# Minibinder design against a Bacteroidota type 1 periplasmic binding fold protein

The target was a type 1 periplasmic binding fold superfamily protein from Bacteroidota, possibly a single domain of it.

Target sequence: MKMYYFTATKWAFGAIALSLFSLTGCDKHDHTSEENITRVELKLNGTGFSQTVAALETNGDGIWDSIGEITIPVGVSPILCEVFVYDETQTPTLNLTAEIIQESAEHLFTYQVSGANLTITPIDSDGNGGPLGRNTNWEPGAASNGTVQIKLYHEPSNKSNPSDPGGEVDFDITFPVKIQ

Starting minibinder: MTLADEFVKEVAAEDDGKEYEDVNGKKLTLTELAKEYKELQESEGMSDQAFISDYEAVAEYLLENQ

Predicted starting complex, target first:
């Protein structure tokens, strides 16, 4: 096992050194509007493979201004995908990911693949025996082109039916996917 | 010993004992946060990778906002 992979020193150096106490004691985790989601970021990691892809909605009008292409090499499996969610209308940028994780019972990420030879499986938990879907394993097959539609639901009523779990859609993004 | 068990030990070794307030107003150290997520992982069968990823995202948020 790679011990240096797990050192918490990376945490303390990166986070503390950069974020001086400018907002302590103010709205450190006030109710954030999920309608202000301006950046959804996918971090994909596998053996010899790393990619970050984002969707950007920079003016708050609900229309994605930029959607990155997911490009996956044939033969890299499994790939861990992590979703990060931000509100960039705030100064500093508000990282919504932590609130979603801590409210995992009230949230669900869903993934709908079309046209690509790709299987996506959640590997996390919402604390109630169901998934959150923020962490998924991706298993690409043969070379192909398609899409992955990723949605975040708030207060889904039926997580056992990810095609129609109910609740409100916080975001809905269709990423192009190329397996090559 | 699992990957998650080793991760909790490394967090505990580096933790200086400072308490942070989470999104629900609960005060805890980074070690206590890691143990809370480890208990969740054990009861729900969450993967080691998902445990570490979720812990890291929450801990980074706490460090940046306090």

All structures and effects described here came from computation, and none was measured in an experiment.

Round 1. Ala57→Lys was predicted to be highly damaging. In the binder's third helix, Ala57 had rested lightly against target residues Phe84, Thr97, Ala98, Ile101 and Arg134. With lysine there, no reliable complex could be modelled. A long, positively charged side chain probably had too little room, and it would also have approached the like charge of the target's Arg134. The starting sequence remained the working design.

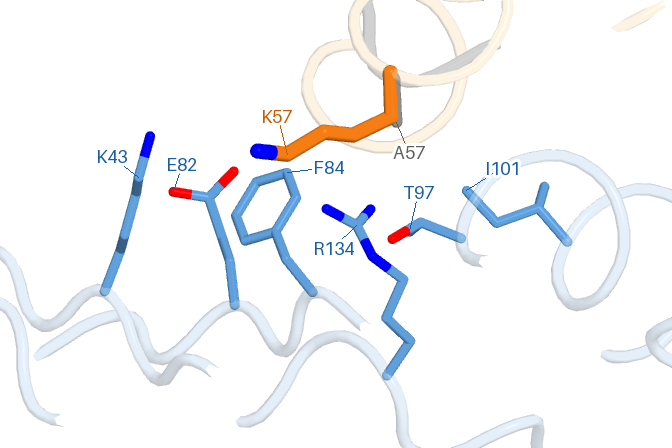
Ala57→Lys laid onto the earlier pose near target Phe84, Thr97, Ile101 and Arg134, with the old side chain in gray, the new one in orange and target residues in blue. In every panel, a dashed line is a polar contact in that particular model; the text follows the consensus of the predictions, so the two can differ.

Round 2. The calculation strongly disfavored Ala57→Asp/Val58→Ser, which was discarded. Binder Val58, also in the third helix, had made nonpolar contacts with target Ala98, Ile101 and Gln102. The variant had no dependable placement on the target. Putting a charge and a hydroxyl against a largely hydrophobic patch was a plausible cause, although the two replacements could not be judged separately.

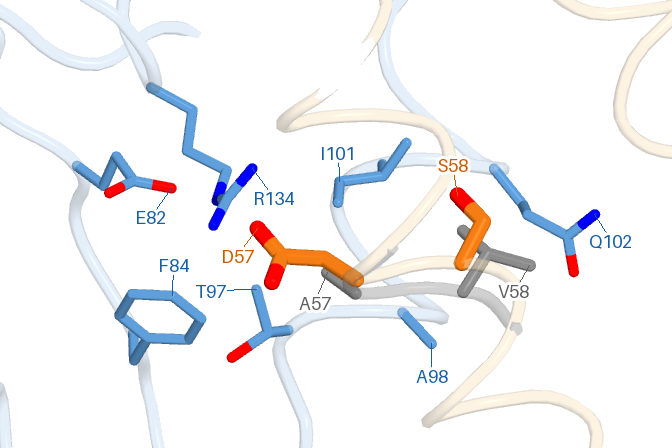
Ala57→Asp/Val58→Ser laid onto the earlier pose, with target Phe84, Ala98, Ile101, Gln102 and Arg134.

Round 3. With Met46→Tyr/Asp54→Glu, predicted affinity fell sharply. Binder Met46, in the loop before the third helix, had lain against target Asp124 and Ser125. Within that helix, Asp54 had formed a salt bridge with target Arg134 and a hydrogen bond with Asn135, while touching Ile101 and sitting near the like charge of Asp124. The variant gave no trustworthy model and was dropped. Glutamate's extra carbon may have misplaced the charge, or the rigid tyrosine may have fitted poorly where methionine could bend.

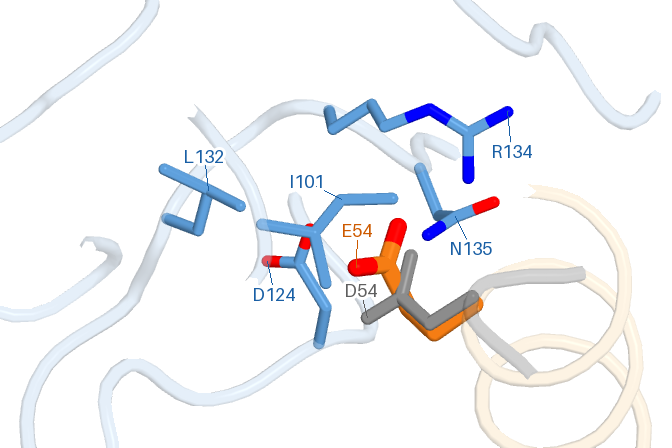
Asp54→Glu laid onto the earlier pose among target Ile101, Asp124, Leu132, Arg134 and Asn135.

Round 4. Glu64→Lys left predicted binding essentially unchanged. Near the end of the binder's third helix, the glutamate had touched target Ser19, whereas the lysine met Phe13. The binder shifted, losing the contacts of its Met46 with target Ser125 and its Glu56 with Trp11. Tolerance of a charge reversal suggested that position 64 contributed little at this stage. The working design kept its glutamate.

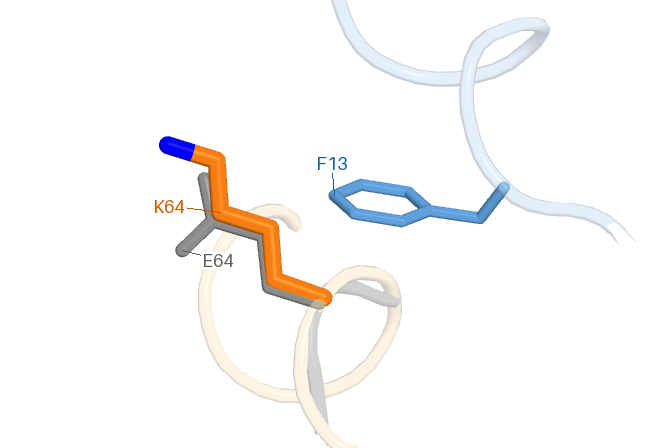
Glu64→Lys beside target Phe13, with the old binder laid onto the new pose.

Round 5. Glu21→Ala/Gln49→Glu was predicted to destabilize the complex severely and was not kept. Position 21, in the binder's first strand, had no lasting contact with the target before or after. Gln49, in the third helix, had only brushed target Leu80, and the glutamate found no stable partner. The binder adopted a different pose, which these slight local changes did not explain.

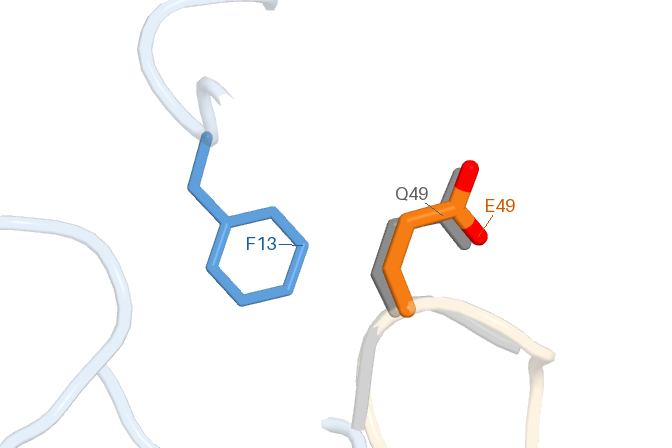
Gln49→Glu with target Phe13, showing the old binder laid onto the new pose.

Round 6. Predicted binding was greatly reduced by Val11→Ile/Glu44→Tyr. Val11, in the binder's first helix, had just grazed target Ala8. Glu44, in the second helix, had hydrogen-bonded to target Ser125 and the backbone of Gly129, lying against Gly127 and near the negative Asp126. The variant could not be placed with confidence and was set aside. Tyrosine probably could not reproduce the carboxylate's hold on this target loop, but a contribution from the isoleucine was not excluded.

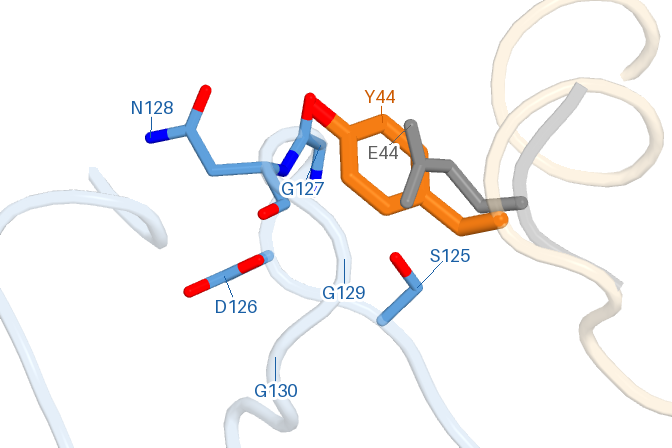
Glu44→Tyr laid onto the earlier pose beside the target loop from Ser125 to Gly130.

Round 7. Leu40→Lys/Glu44→Asp, both in the binder's second helix, was predicted to be advantageous and became the working design. Leu40 had scarcely reached target Gly127. The lysine hydrogen-bonded to target Ser104 and the backbone of Ser125, and lay along Asp126 and Gly127. Asp44 kept the bond to target Ser125 but engaged the backbone at Gly127 and Asn128 in place of Gly129. The pose shifted, and binder Met46 and Glu56 lost touch with target Ser125 and Trp11, respectively. A positive hydrogen-bond donor plausibly suited this acidic loop better than leucine, though neither replacement was tried alone.

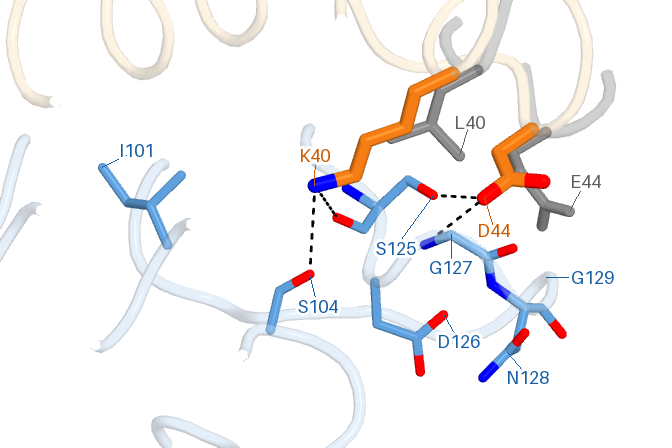
Leu40→Lys/Glu44→Asp with target Ile101, Ser104 and the loop from Ser125 to Gly129.

Round 8. Phe7→Trp was disfavored by the calculation. In the binder's first helix, the phenylalanine had made only glancing contact with target Tyr5. The tryptophan settled against target Met3 as the pose moved. The larger ring may have disturbed the binder's own packing, but the contacts gave no clear reason for the loss. Phe7 was retained.

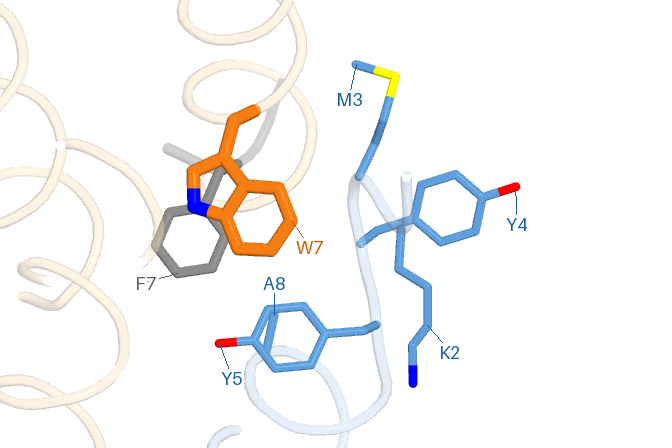
Phe7→Trp beside target Lys2, Met3, Tyr4, Tyr5 and Ala8.

Round 9. Predicted affinity fell with Glu56→Val/Ala57→Gly, two neighbors in the binder's third helix. Glu56 had touched target Ala8, whereas valine had no steady partner. Gly57 remained close to target Ala98 and Ile101 but no longer reached Thr97 or Arg134. In the shifted pose, binder Met46 regained target Ser125, while Val23 lost target Glu99 and Asp44 lost its bond to the Asn128 backbone. Both new residues are poorer helix formers than those they replaced, which may have added to the cost. The pair was not carried forward.

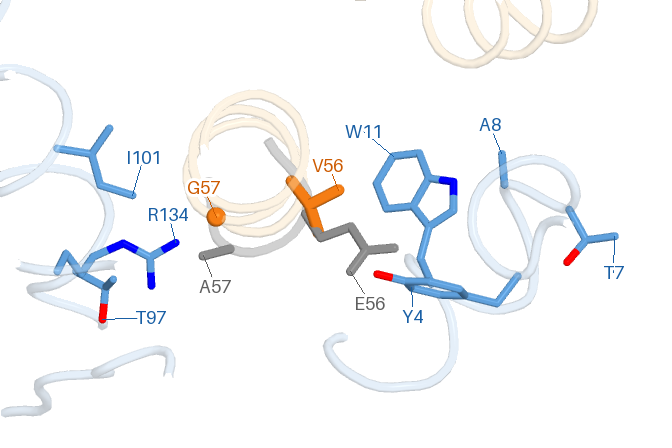
Glu56→Val/Ala57→Gly with target Ala8, Trp11, Thr97, Ile101 and Arg134.

Round 10. Glu6→Trp/Tyr37→Leu was predicted to be tolerated, with no real gain, so the working design stayed as it was. Position 6, in the binder's first helix, had no persistent target contact with either side chain. Tyr37, in the second helix, had leaned on target Ile101, which leucine did not do. The pose shifted, and the backbone of binder Val23 lost a hydrogen bond to target Gln102. Both lost contacts appeared dispensable in this variant.

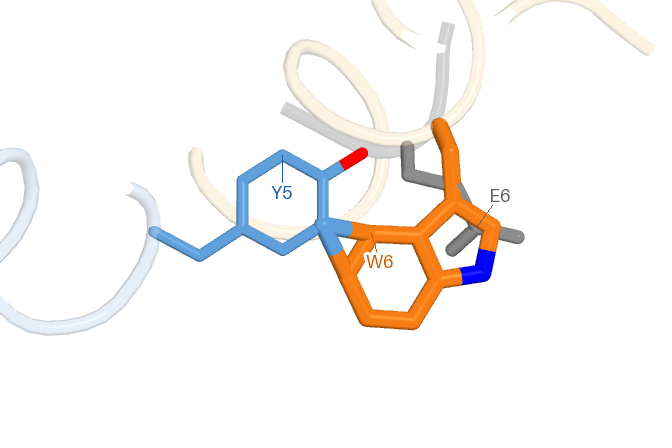
Glu6→Trp shown with target Tyr5.

Round 11. Asp44→Glu/Tyr61→Gly was predicted to stabilize the complex and was adopted. The restored Glu44 kept the hydrogen bond to target Ser125 and again reached the Gly129 backbone. In the binder's third helix, Tyr61 had pressed against target Ala98, whereas glycine only skimmed Ala98 and Asn95. As the binder shifted, its Glu64 gained a hydrogen bond to target Asn95, its Asn65 met Leu94, and its Met46 returned to Ser125. In exchange, binder Lys40 came away from target Asp126 and Gly127, and binder Ser47 lost a backbone bond with Ile123. Removing the bulky ring may have let the end of the helix settle closer to the target, although the effect of Glu44 was not separated from this.

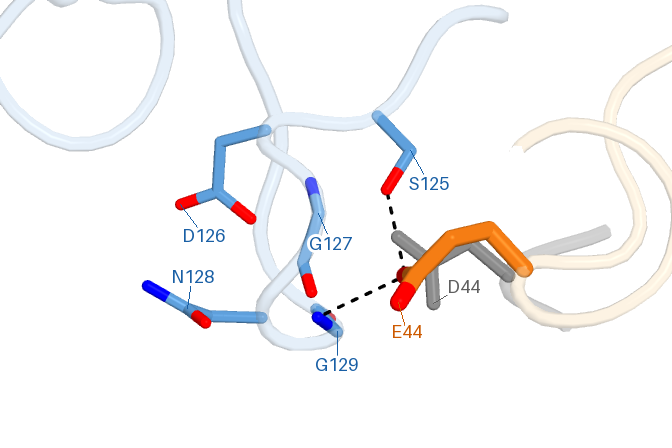
Asp44→Glu beside the target loop from Ser125 to Gly129.

Round 12. A large drop in predicted binding followed Leu3→Ser/Tyr55→Phe, and the pair was rejected. Leu3, in the binder's first helix, had lain against target Tyr5, and serine made no lasting contact. Position 55, in the third helix, touched target Trp11 with either ring, and binder Leu30 also met Trp11 after the pose moved. Losing the nonpolar leucine or the tyrosine hydroxyl could have mattered, but the contacts did not account for so large an effect.

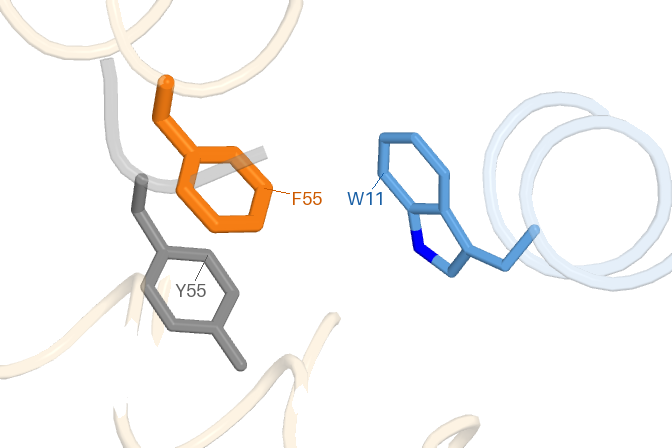
Tyr55→Phe next to target Trp11.

Round 13. Ala57→His/Asn65→Asp was strongly disfavored by the calculation and was discarded. Binder Ala57 had still faced the target patch around Phe84 and Ile101. Asn65, at the end of the same helix, had contacted target Leu94 and Asn95 and hydrogen-bonded to the Asn95 backbone. No credible complex emerged for the variant. Crowding by histidine would agree with the results for lysine and aspartate at position 57, though aspartate at 65 also lacked asparagine's side-chain hydrogen-bond donor.

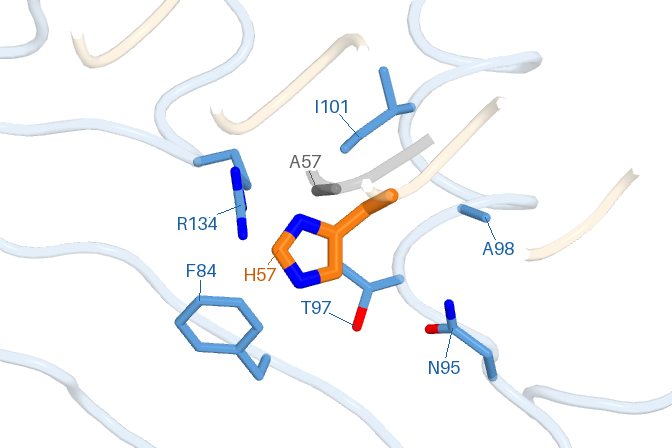
Ala57→His laid onto the earlier pose among target Phe84, Thr97, Ala98, Ile101 and Arg134.

Round 14. Ile52→Leu/Glu64→Tyr, both in the binder's third helix, reduced predicted binding. Ile52 had no regular target partner, while the leucine touched Trp11. Tyr64 gave up the glutamate's hydrogen bond to target Asn95 and met Phe21. In the shifted pose, binder Leu3, Glu6 and Phe7 also gathered around target Trp11, and binder Met46 left Ser125. The added packing apparently did not offset what was lost, and neither replacement was kept.

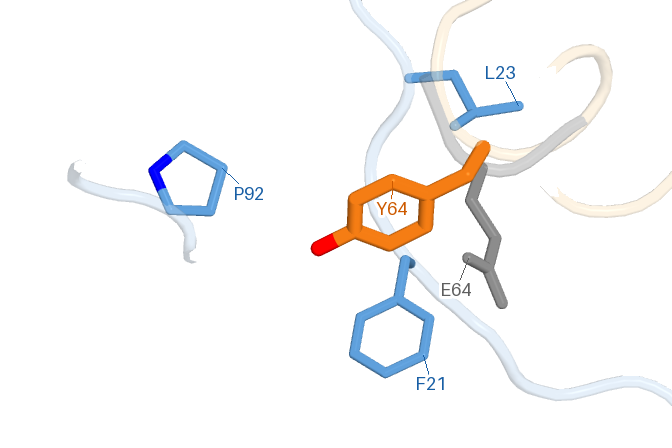
Glu64→Tyr with target Phe21, Leu23 and Pro92, showing the old binder laid onto the new pose.

Round 15. Predicted affinity rose with Leu63→Glu, which entered the working design. The leucine, late in the binder's third helix, had rested on target Trp11, whereas the glutamate had no steady target contact. Binder Ala50 also lost touch with target Asn135. No new interaction explained the gain. A charged, helix-compatible residue may simply have suited a solvent-facing position better.

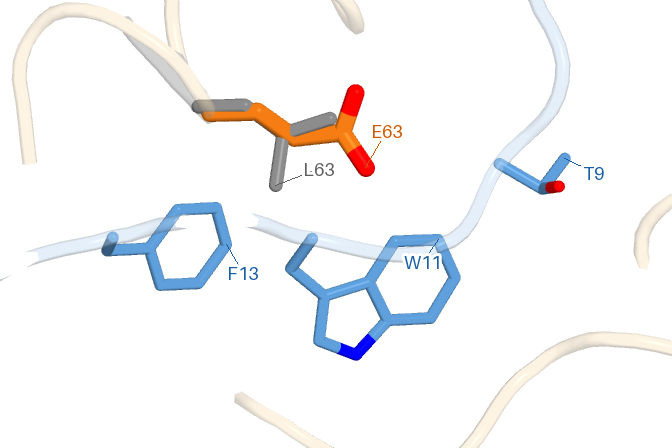
Leu63→Glu with target Thr9, Trp11 and Phe13, showing the old binder laid onto the new pose.

Round 16. On its own, Ile52→Leu was predicted to be damaging. The binder's isoleucine had made no consistent target contact, and the leucine only grazed Thr9. Binder Ala50 regained target Asn135, but Met46 lost Ser125 as the pose shifted, as in round 14. The side chain's branching may therefore have mattered indirectly, through how the third helix sat within the binder. Ile52 stayed.

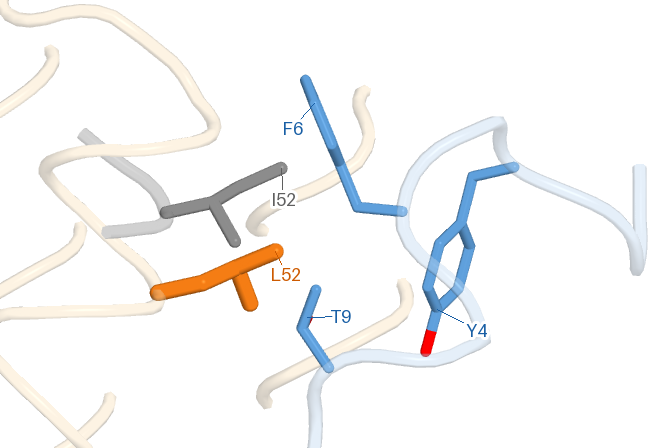
Ile52→Leu with target Tyr4, Phe6 and Thr9.

Round 17. Asn65→Ala was predicted to destabilize the complex and was not adopted. The binder's asparagine had fitted against target Leu94 and Asn95 and bonded to the Asn95 backbone, while alanine only brushed Ala17 and Leu20. In the shifted pose, binder Ala50 regained target Asn135, and Glu44 moved away from the like charge of Asp126. Those changes did not compensate, suggesting that the amide helped anchor the end of the helix.

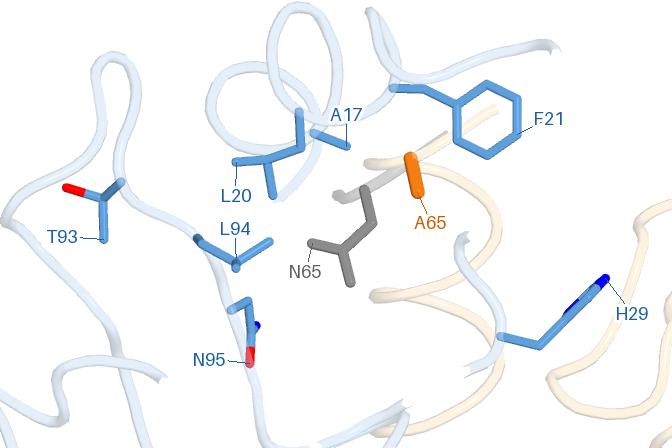
Asn65→Ala with target Ala17, Leu20, Leu94 and Asn95.

The best design overall was the one from round 15. It carried Leu40→Lys/Tyr61→Gly/Leu63→Glu, with position 44 back at its original glutamate. Its predicted binding was greatly improved over the start, and its interface was modelled with confidence.

Final minibinder: MTLADEFVKEVAAEDDGKEYEDVNGKKLTLTELAKEYKEKQESEGMSDQAFISDYEAVAEGLEENQ

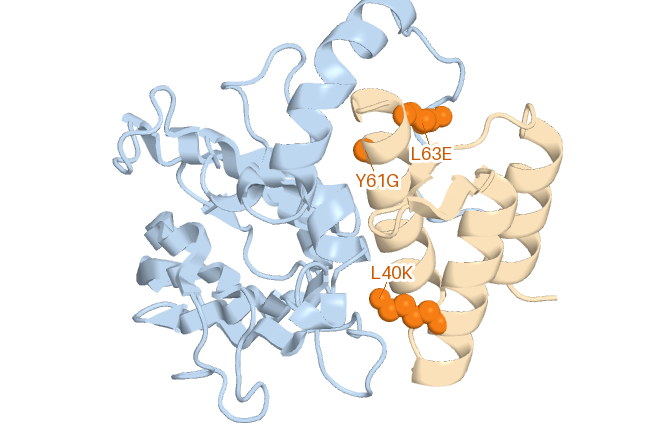
The whole final complex, with the target in pale blue, the binder in pale orange and the side chains that differ from the start as orange spheres.

For this target, the predictions favored a third helix combining polar anchors with compact nonpolar side chains. Binder Ser53 hydrogen-bonded to target Glu82, Arg134 and Asn135, and binder Asp54 engaged Arg134 and Asn135, although neither was changed alone. Binder Ala57 and Val58 faced the target's Ala98 and Ile101. Every larger residue tried at 57 came with a severe predicted loss, and glycine, as part of a pair, was also disfavored.

At the target's Asp124 to Gly129 loop, the favored designs offered a lysine at binder position 40, a carboxylate at 44 and a methionine at 46. At the target's Leu94 and Asn95, the calculation preferred binder Asn65, with Glu64 alongside and glycine at 61 in the best design. It also preferred glutamate at binder position 63 and the original Phe7 and Ile52.

The predictions argued against bulk or charge at binder position 57, against variants with tyrosine at 44 or 46, and against losing the amide at 65. They also gave no reason to pursue more hydrophobic contact with the target's N-terminal segment around Trp11, since added packing there never came with improved predicted binding.